# A nanobody against phosphoglucosamine mutase

Let us begin with a tryptophan. It sits on a helix of our target, phosphoglucosamine mutase from Methanobacteriaceae, beside loops rich in glutamate.

Here is the target: MEIISKEKKPLSILIEELPSYQSQKRKVECPDNRKEEIMEKIAEATCEFEVDTKDGVKIFTEEGWVIIRPSGTEPIFRCFAEAKNEEDAKKMAEWGISLVLEQLKS

And here is our starting nanobody: QVQLVESGGGLVQAGGSLRLSCAASGRTSAAAITGWFRQAPGKEREFVAAIDWNGVETYYADSVKGRFTISRDNAKNTVYLQMNSLKPEDTAVYYCAAPRSFRNPPDASRYHYWGQGTQVTVSS

The two are predicted to dock like this:
């Protein structure tokens, strides 16, 4: 929202201008020394999707997007999914975590 | 790019069985959903079955329910279609495909990656 900071619109008007998205968050333990390898493998494994790797792996789907990001401070991966409905966000977040878990098995 | 390769097609008598395989080439098979479609000569491509990434949700066209079973082996990066009690009307080229969507997939227009197909012929 590029022009919110100095306008005195009621919050309810600003909320009506925003798309209605649902979000889901998950985390899974991962040794720090495996994080870089797993990020590379997830990017390879999801090449059929449009992917942005500037900050973790962000995977774009028709329903929304999933980002998979290693924590800088804890031995975990975080997965954040956003979609227009909660069921899709839940499935996408669960799918994102499964990508990490699959790579941890190797 | 993702490459999907079907195998297991062939000629079989009515009442017989075949198992089709859909293997993803390389290490790119994190597809959220994998589906099977078929196309008989002169007809539109039609949905057969699909399976989600963890194998929990499966979907079947009414014409194959009870006869076909979709499954997956993620260690082998492969999705299977077990086809039992085959009928002459099951004769078609069978394609596996993957969408960029998590949604329920009878809609072929949501599938962006397609295999080359494998012929199944059921003789009476």
């Amino acid at each position: 929202m590029e022009i919110i900071s100095k306008e005195k619109k009621p919050l309810s008007i600003l909320i009506e201008e925003l798309p209605s998205y649902q979000s889901q968050k998950r985390k899974v333990e991962c040794p720090d020394n495996r994080k870089e390898e797993i990020m590379e493998k997830i990017a390879e494994a999801t090449c059929e999707f449009e992917v942005d790797t500037k900050d973790g792996v962000k995977i774009f789907t028709e329903e929304g997007w999933v980002i998979i990001r290693p924590s800088g401070t804890e031995p975990i991966f975080r997965c954040f999914a956003e979609a227009k409905n909660e069921e899709d966000a839940k499935k996408m977040a669960e799918w994102g975590i499964s990508l990490v878990l699959e790579q941890l098995k190797s | 790019q993702v490459q999907l390769v079907e195998s297991g097609g062939g000629l079989v008598q009515a009442g017989g069985s075949l198992r089709l395989s859909c293997a993803a080439s390389g290490r790119t098979s994190a597809a959220a959903i994998t589906g099977w479609f078929r196309q008989a000569p002169g007809k539109e491509r039609e949905f057969v079955a699909a399976i989600d990434w963890n194998g929990v949700e499966t979907y079947y066209a009414d014409s194959v329910k009870g006869r076909f079973t979709i499954s997956r082996d993620n260690a082998k990066n492969t999705v299977y279609l077990q086809m039992n009690s085959l009928k002459p009307e099951d004769t078609a080229v069978y394609y596996c495909a993957a969408p960029r969507s998590f949604r329920n997939p009878p809609d072929a227009s949501r599938y962006h990656y397609w295999g080359q197909g494998t012929q199944v012929t059921v003789s009476s």

The binder's Ala32 in CDR1, Trp53 in CDR2 and Phe102 in CDR3 gather around that tryptophan, target Trp95. Every structure and change in binding you will meet is predicted, and none is measured. Each trial makes substitutions in the best design so far and is judged against it.

1. We try Arg27 to Tyr, Ala31 to Ser, Trp53 to Asn and Pro99 to Val, and get a large predicted loss. The variant cannot be placed reliably. Trp53 normally lies against target Glu94, Trp95 and Ser98, while the others only graze the surface, so losing its ring is a plausible cause.

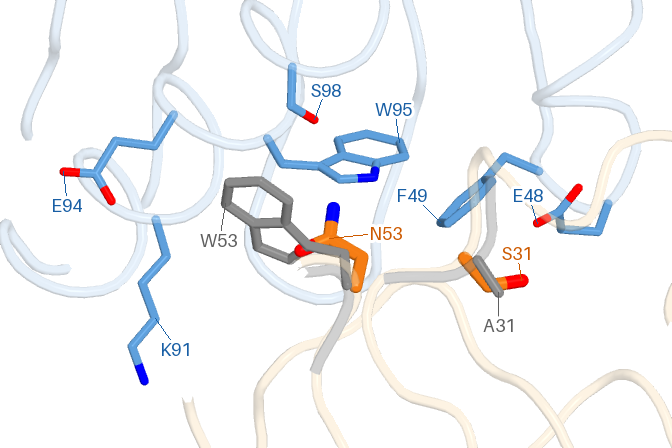
Trp53 to Asn and Ala31 to Ser, old side chains gray and new ones orange, with target Glu48, Glu94 and Trp95 in blue. Only one of the repeated predictions is pictured each time, with dashes for its possible hydrogen bonds; the text follows the consensus of the predictions, so the two can differ.

2. Trp53 to Phe with Arg103 to Thr is expected to reduce affinity. The smaller ring keeps the same neighbours. In CDR3, threonine hydrogen-bonds to target Glu63 but gives up arginine's salt bridge to Asp88. Either change could be responsible.

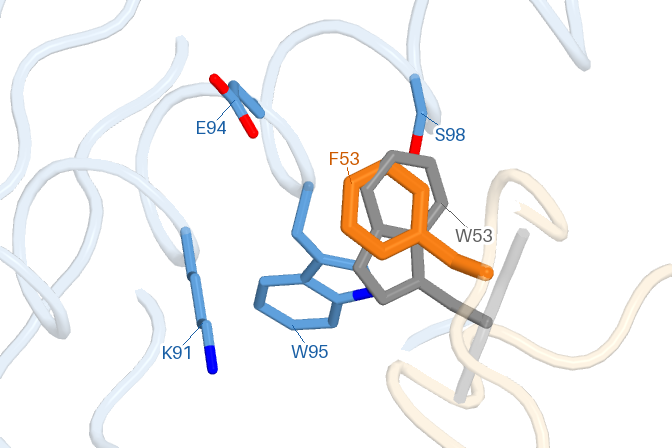
Trp53 to Phe, with target Glu94, Trp95 and Ser98.

3. Ser29 to Thr and Tyr113 to Asn bring a predicted gain, and we keep both. Thr29 now brushes target Ala45, while Asn113 surrenders tyrosine's packing and hydrogen bond at target Glu48. These contacts do not explain the improvement.

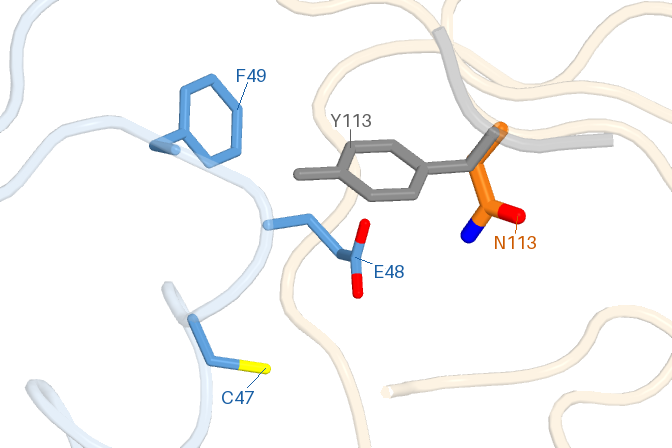
Tyr113 to Asn, with target Cys47, Glu48 and Phe49.

4. Next come Glu57 to Leu, Tyr59 to Phe, Phe102 to Pro and Arg110 to Asn, predicted to be severely damaging. No dependable pose emerges. We have removed the charges that pair Glu57 with target Lys91 and Arg110 with target Glu62. Proline also lacks the aromatic ring that rests on target Met92 and Trp95, so several anchors probably go at once.

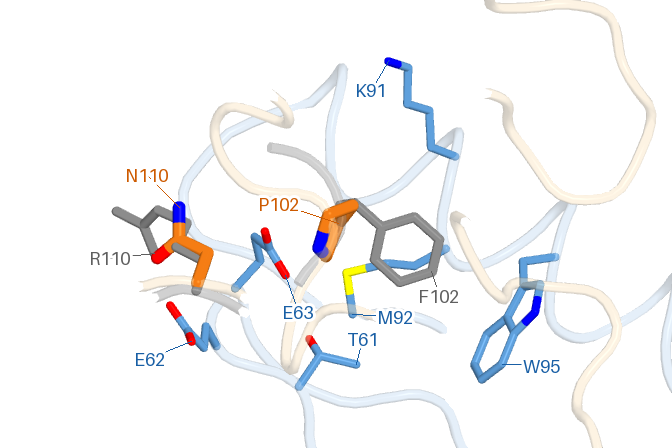
Phe102 to Pro and Arg110 to Asn, with target Glu62, Met92 and Trp95.

5. With Thr29 to Ile, Trp53 to Leu, Pro99 to Val and Arg100 to Leu, the design badly underperforms in silico. Leu53 holds target Trp95 but loses Glu94. Leu100 finds nonpolar contact with target Phe49, Thr61 and Trp95, but the hydrogen bonds to the Glu48 and Glu62 backbones disappear. The binder's Ala32 also leaves Trp95, suggesting a wider disturbance.

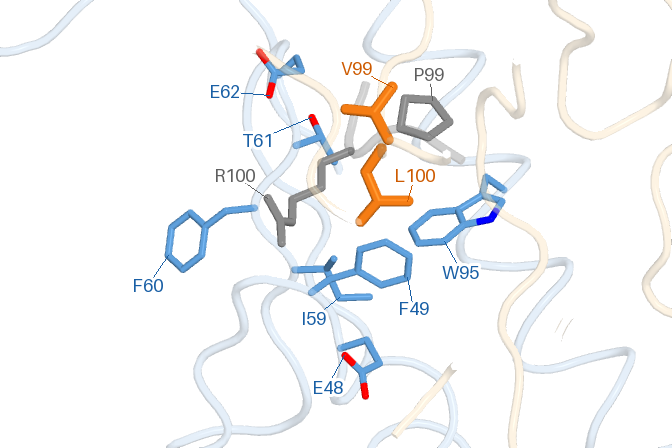
Arg100 to Leu and Pro99 to Val, with target Phe49, Thr61 and Trp95.

6. Arg100 to Leu and Asn113 to Tyr give a large predicted loss. Tyrosine engages target Glu48 again, but leucine retains only the packing against target Phe49. Arg100's hydrogen bonds to two target loops may matter in this setting.

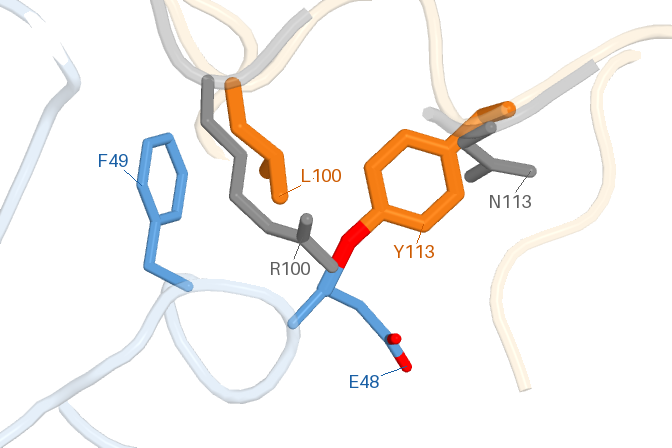
Arg100 to Leu and Asn113 to Tyr, with target Glu48 and Phe49.

7. Pairing Trp53 to Phe with Asn113 to Tyr is predicted to be damaging. Phenylalanine meets target Ser98 as well as Glu94 and Trp95, and tyrosine leans on target Glu48. Nothing obvious is missing, so the contacts leave this unexplained.

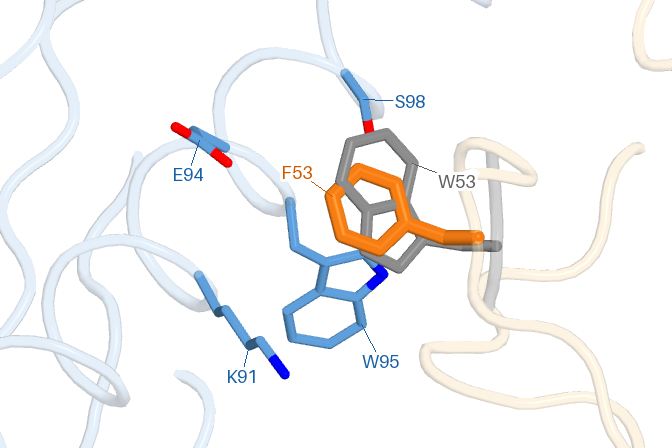
Trp53 to Phe, with target Lys91, Glu94 and Trp95.

8. Now take Ala31 to Gly and Tyr59 to His, which are expected to reduce affinity. Their glancing contacts with target Trp95 and Lys91 vanish, and the binder's Ala30, Ala32 and Arg100 lose packing too. Perhaps glycine makes CDR1 too flexible.

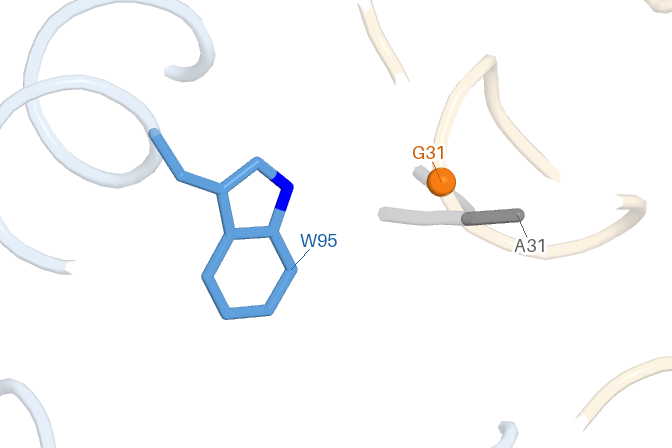
Ala31 to Gly, with target Trp95.

9. Ala30 to Met and Trp53 to Lys produce a steep predicted loss, with no trustworthy pose. Ala30 fits closely against target Ala45 and Leu99, where methionine may be too long. Lysine, meanwhile, offers target Trp95 no flat face to rest against.

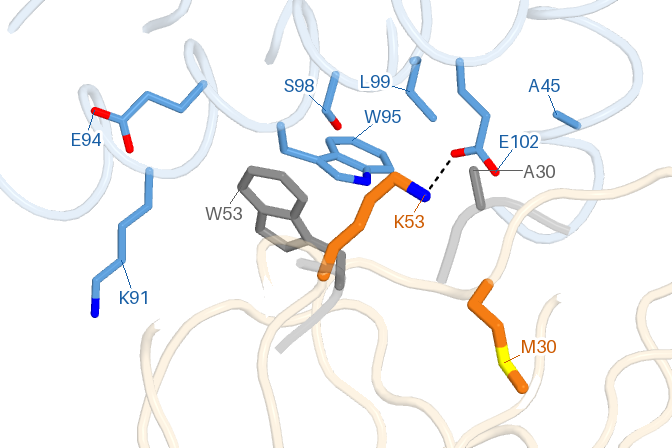
Trp53 to Lys and Ala30 to Met, with target Ala45, Trp95 and Leu99.

10. Together, Ala32 to Gly, Tyr59 to Trp, Arg103 to Trp and Asn113 to Thr are predicted to be highly damaging. The binding geometry becomes uncertain. We lose a methyl group against target Trp95 and a positive charge beside target Glu63, though we cannot apportion the blame.

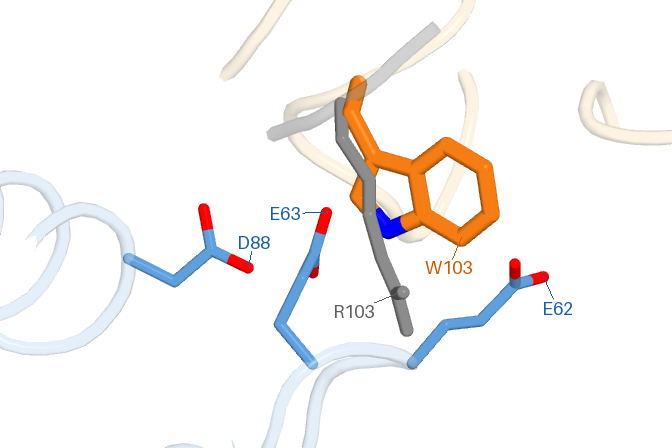
Arg103 to Trp, with target Glu62, Glu63 and Asp88.

11. Phe102 to Tyr with Arg103 to Glu is expected to reduce affinity sharply. Tyrosine keeps most of the ring's packing and adds a hydrogen bond to target Asp88. But Glu103 puts a negative charge beside target Glu63, and CDR1 loses contacts. Repulsion is a likely contributor.

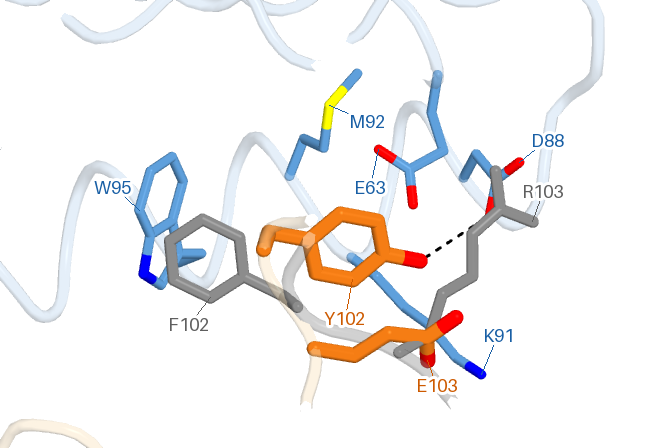
Phe102 to Tyr and Arg103 to Glu, with target Glu63, Asp88 and Trp95.

12. The variant with Arg100 to Leu and His112 to Lys underperforms in silico. Leucine packs against target Glu48 and Phe49, but both positions lose their hydrogen bonds. Lysine only skims Glu48, so a complementary charge does not guarantee a salt bridge.

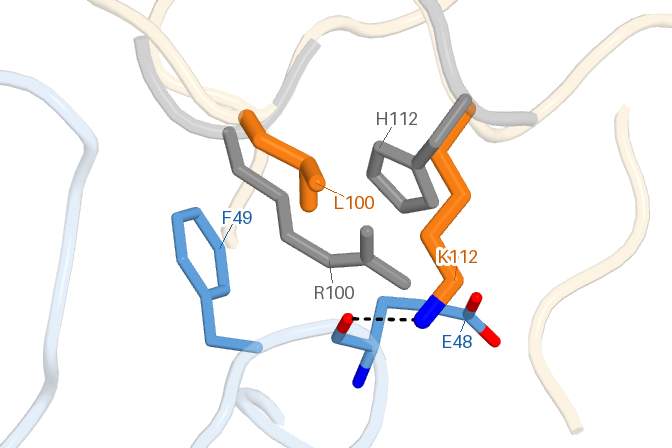
Arg100 to Leu and His112 to Lys, with target Glu48 and Phe49.

13. Ala32 to Pro and Ser101 to Gly are predicted to be advantageous, and both go forward. Proline reaches target Phe49 as well as Trp95, and may stiffen CDR1. Glycine gives up packing on target Glu62 and a hydrogen bond to Glu63. Either proline outweighs that cost or glycine lets CDR3 settle; this trial cannot tell us.

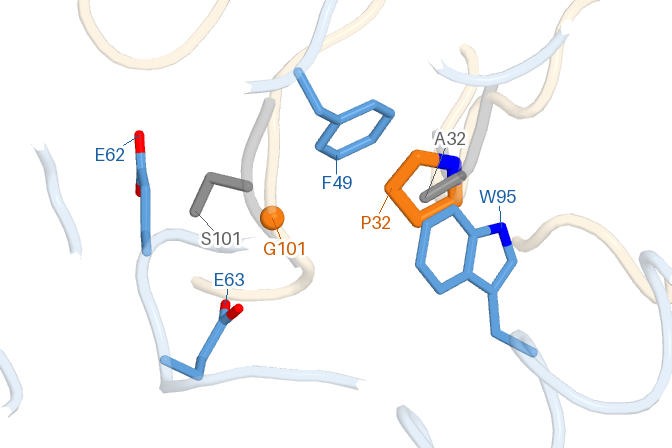
Ser101 to Gly and Ala32 to Pro, with target Phe49, Glu63 and Trp95.

14. For Thr28 to Val, Asp52 to Ser, Gly101 to Arg and Asn113 to Leu, we find a predicted loss. Arg101 gains a salt bridge to target Glu62, and Leu113 packs against target Glu48, which loses a hydrogen bond to the binder's Val2. These contacts offer no clear explanation.

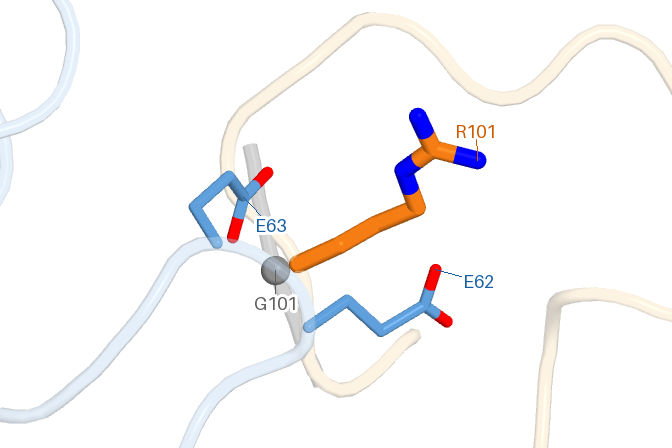
Gly101 to Arg, with target Glu62 and Glu63.

15. Arg100 to Leu and Asn113 to Tyr, now alongside Pro32 and Gly101, are expected to reduce affinity. Tyrosine rests on target Glu48, apparently too little to repay Arg100's lost hydrogen bonds to target Glu48 and Glu62.

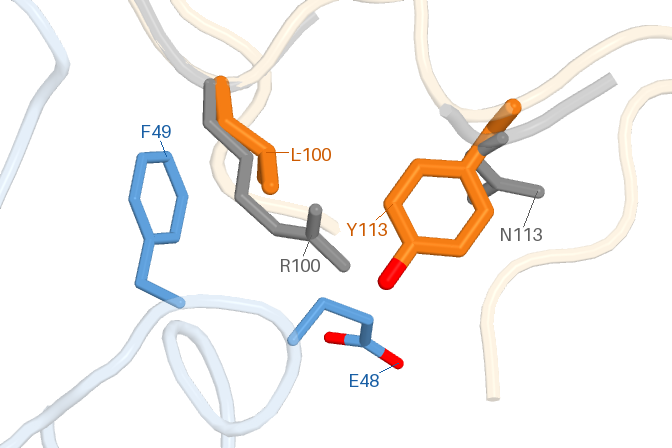
Arg100 to Leu and Asn113 to Tyr, with target Glu48 and Phe49.

16. Combine Trp53 to Tyr, Pro99 to Met, Arg100 to Leu and Asn113 to Tyr, and the variant outperforms the best design so far in silico. We keep all four. Tyr53 stays on target Trp95, exchanging Lys91 and Glu94 for Ser98 and Leu99, while Met99 makes no lasting contact. Leu100 and Tyr113 both meet target Glu48, which gains a salt bridge from the binder's Arg27. Only positions 53 and 99 differ from trial 15, so one or both turn the result around, perhaps by reseating the loops.

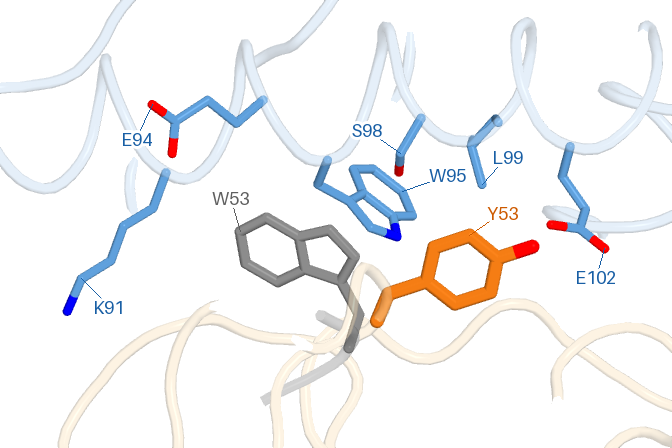
Trp53 to Tyr, with target Trp95, Ser98 and Leu99.

17. Leu100 to Pro and Gly101 to Asn cause a large predicted loss. Asparagine picks up target Glu62, but proline loses target Glu48, and the binder's Arg27 salt bridge and Thr29 hydrogen bond go too. A more constrained CDR3 backbone may be shifting the whole fit.

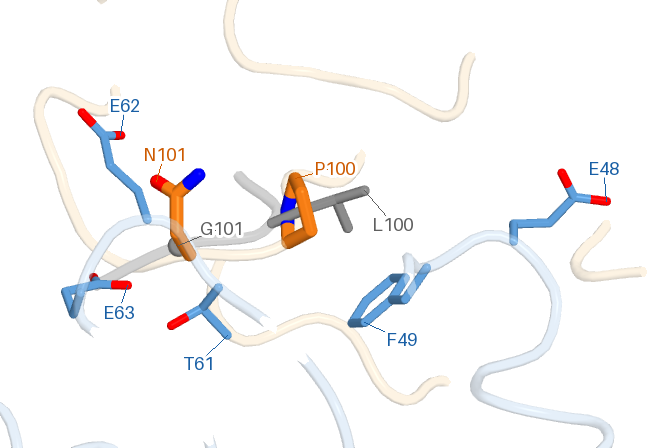
Leu100 to Pro and Gly101 to Asn, with target Glu48, Phe49 and Glu62.

18. Arg27 to Gly, Thr28 to Glu, Pro32 to Ser and Tyr59 to Ser are predicted to be very damaging, leaving no credible pose. CDR1 loses its partners for target Glu48, Phe49 and Trp95 and gains an acid near target Glu44, any of which could hurt.

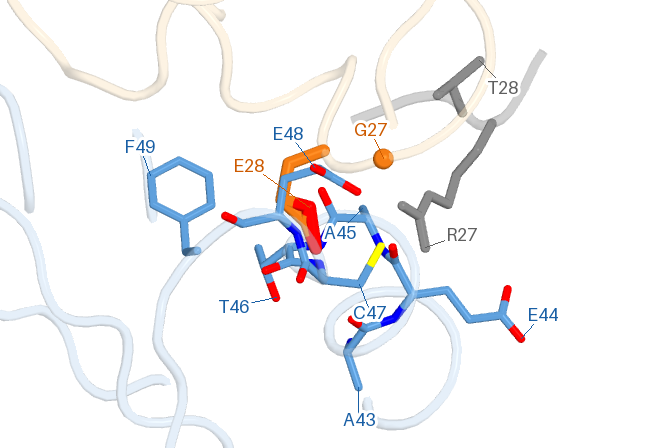
Thr28 to Glu and Arg27 to Gly, with target Glu44, Cys47 and Glu48.

Our overall best comes from trial 16, with a confidently modelled interface and a large predicted gain over the start: QVQLVESGGGLVQAGGSLRLSCAASGRTTAAPITGWFRQAPGKEREFVAAIDYNGVETYYADSVKGRFTISRDNAKNTVYLQMNSLKPEDTAVYYCAAMLGFRNPPDASRYHYWGQGTQVTVSS

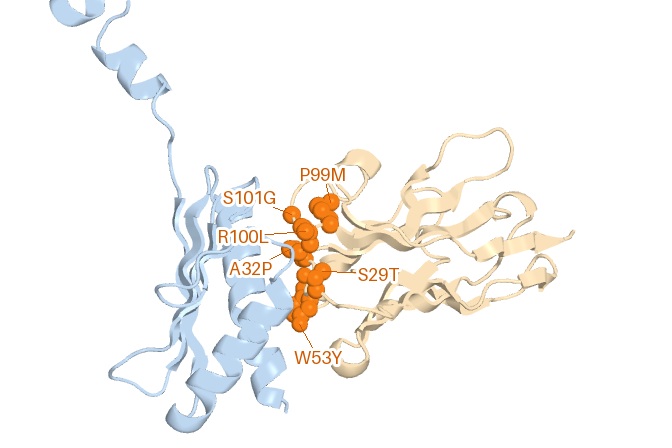
The final complex, target pale blue and binder pale orange, with side chains that differ from the start as orange spheres.

So what does this target want? The predictions favor surrounding its Trp95 with rings: the binder's Pro32, Tyr53 and Phe102, with a small Ala30 whose backbone hydrogen-bonds nearby. They favor arginines at binder positions 27, 103 and 110, facing target Glu48, Asp88 and Glu62 respectively. Leu100 and Tyr113 suit the target's Glu48 loop, but as a pair they come out ahead only alongside Tyr53 and Met99.

Remembering that substitutions always come in groups here, the predictions argue against a nonaromatic residue at binder position 53, proline at 100 or 102, glycine in CDR1, and new acids beside the target's glutamates.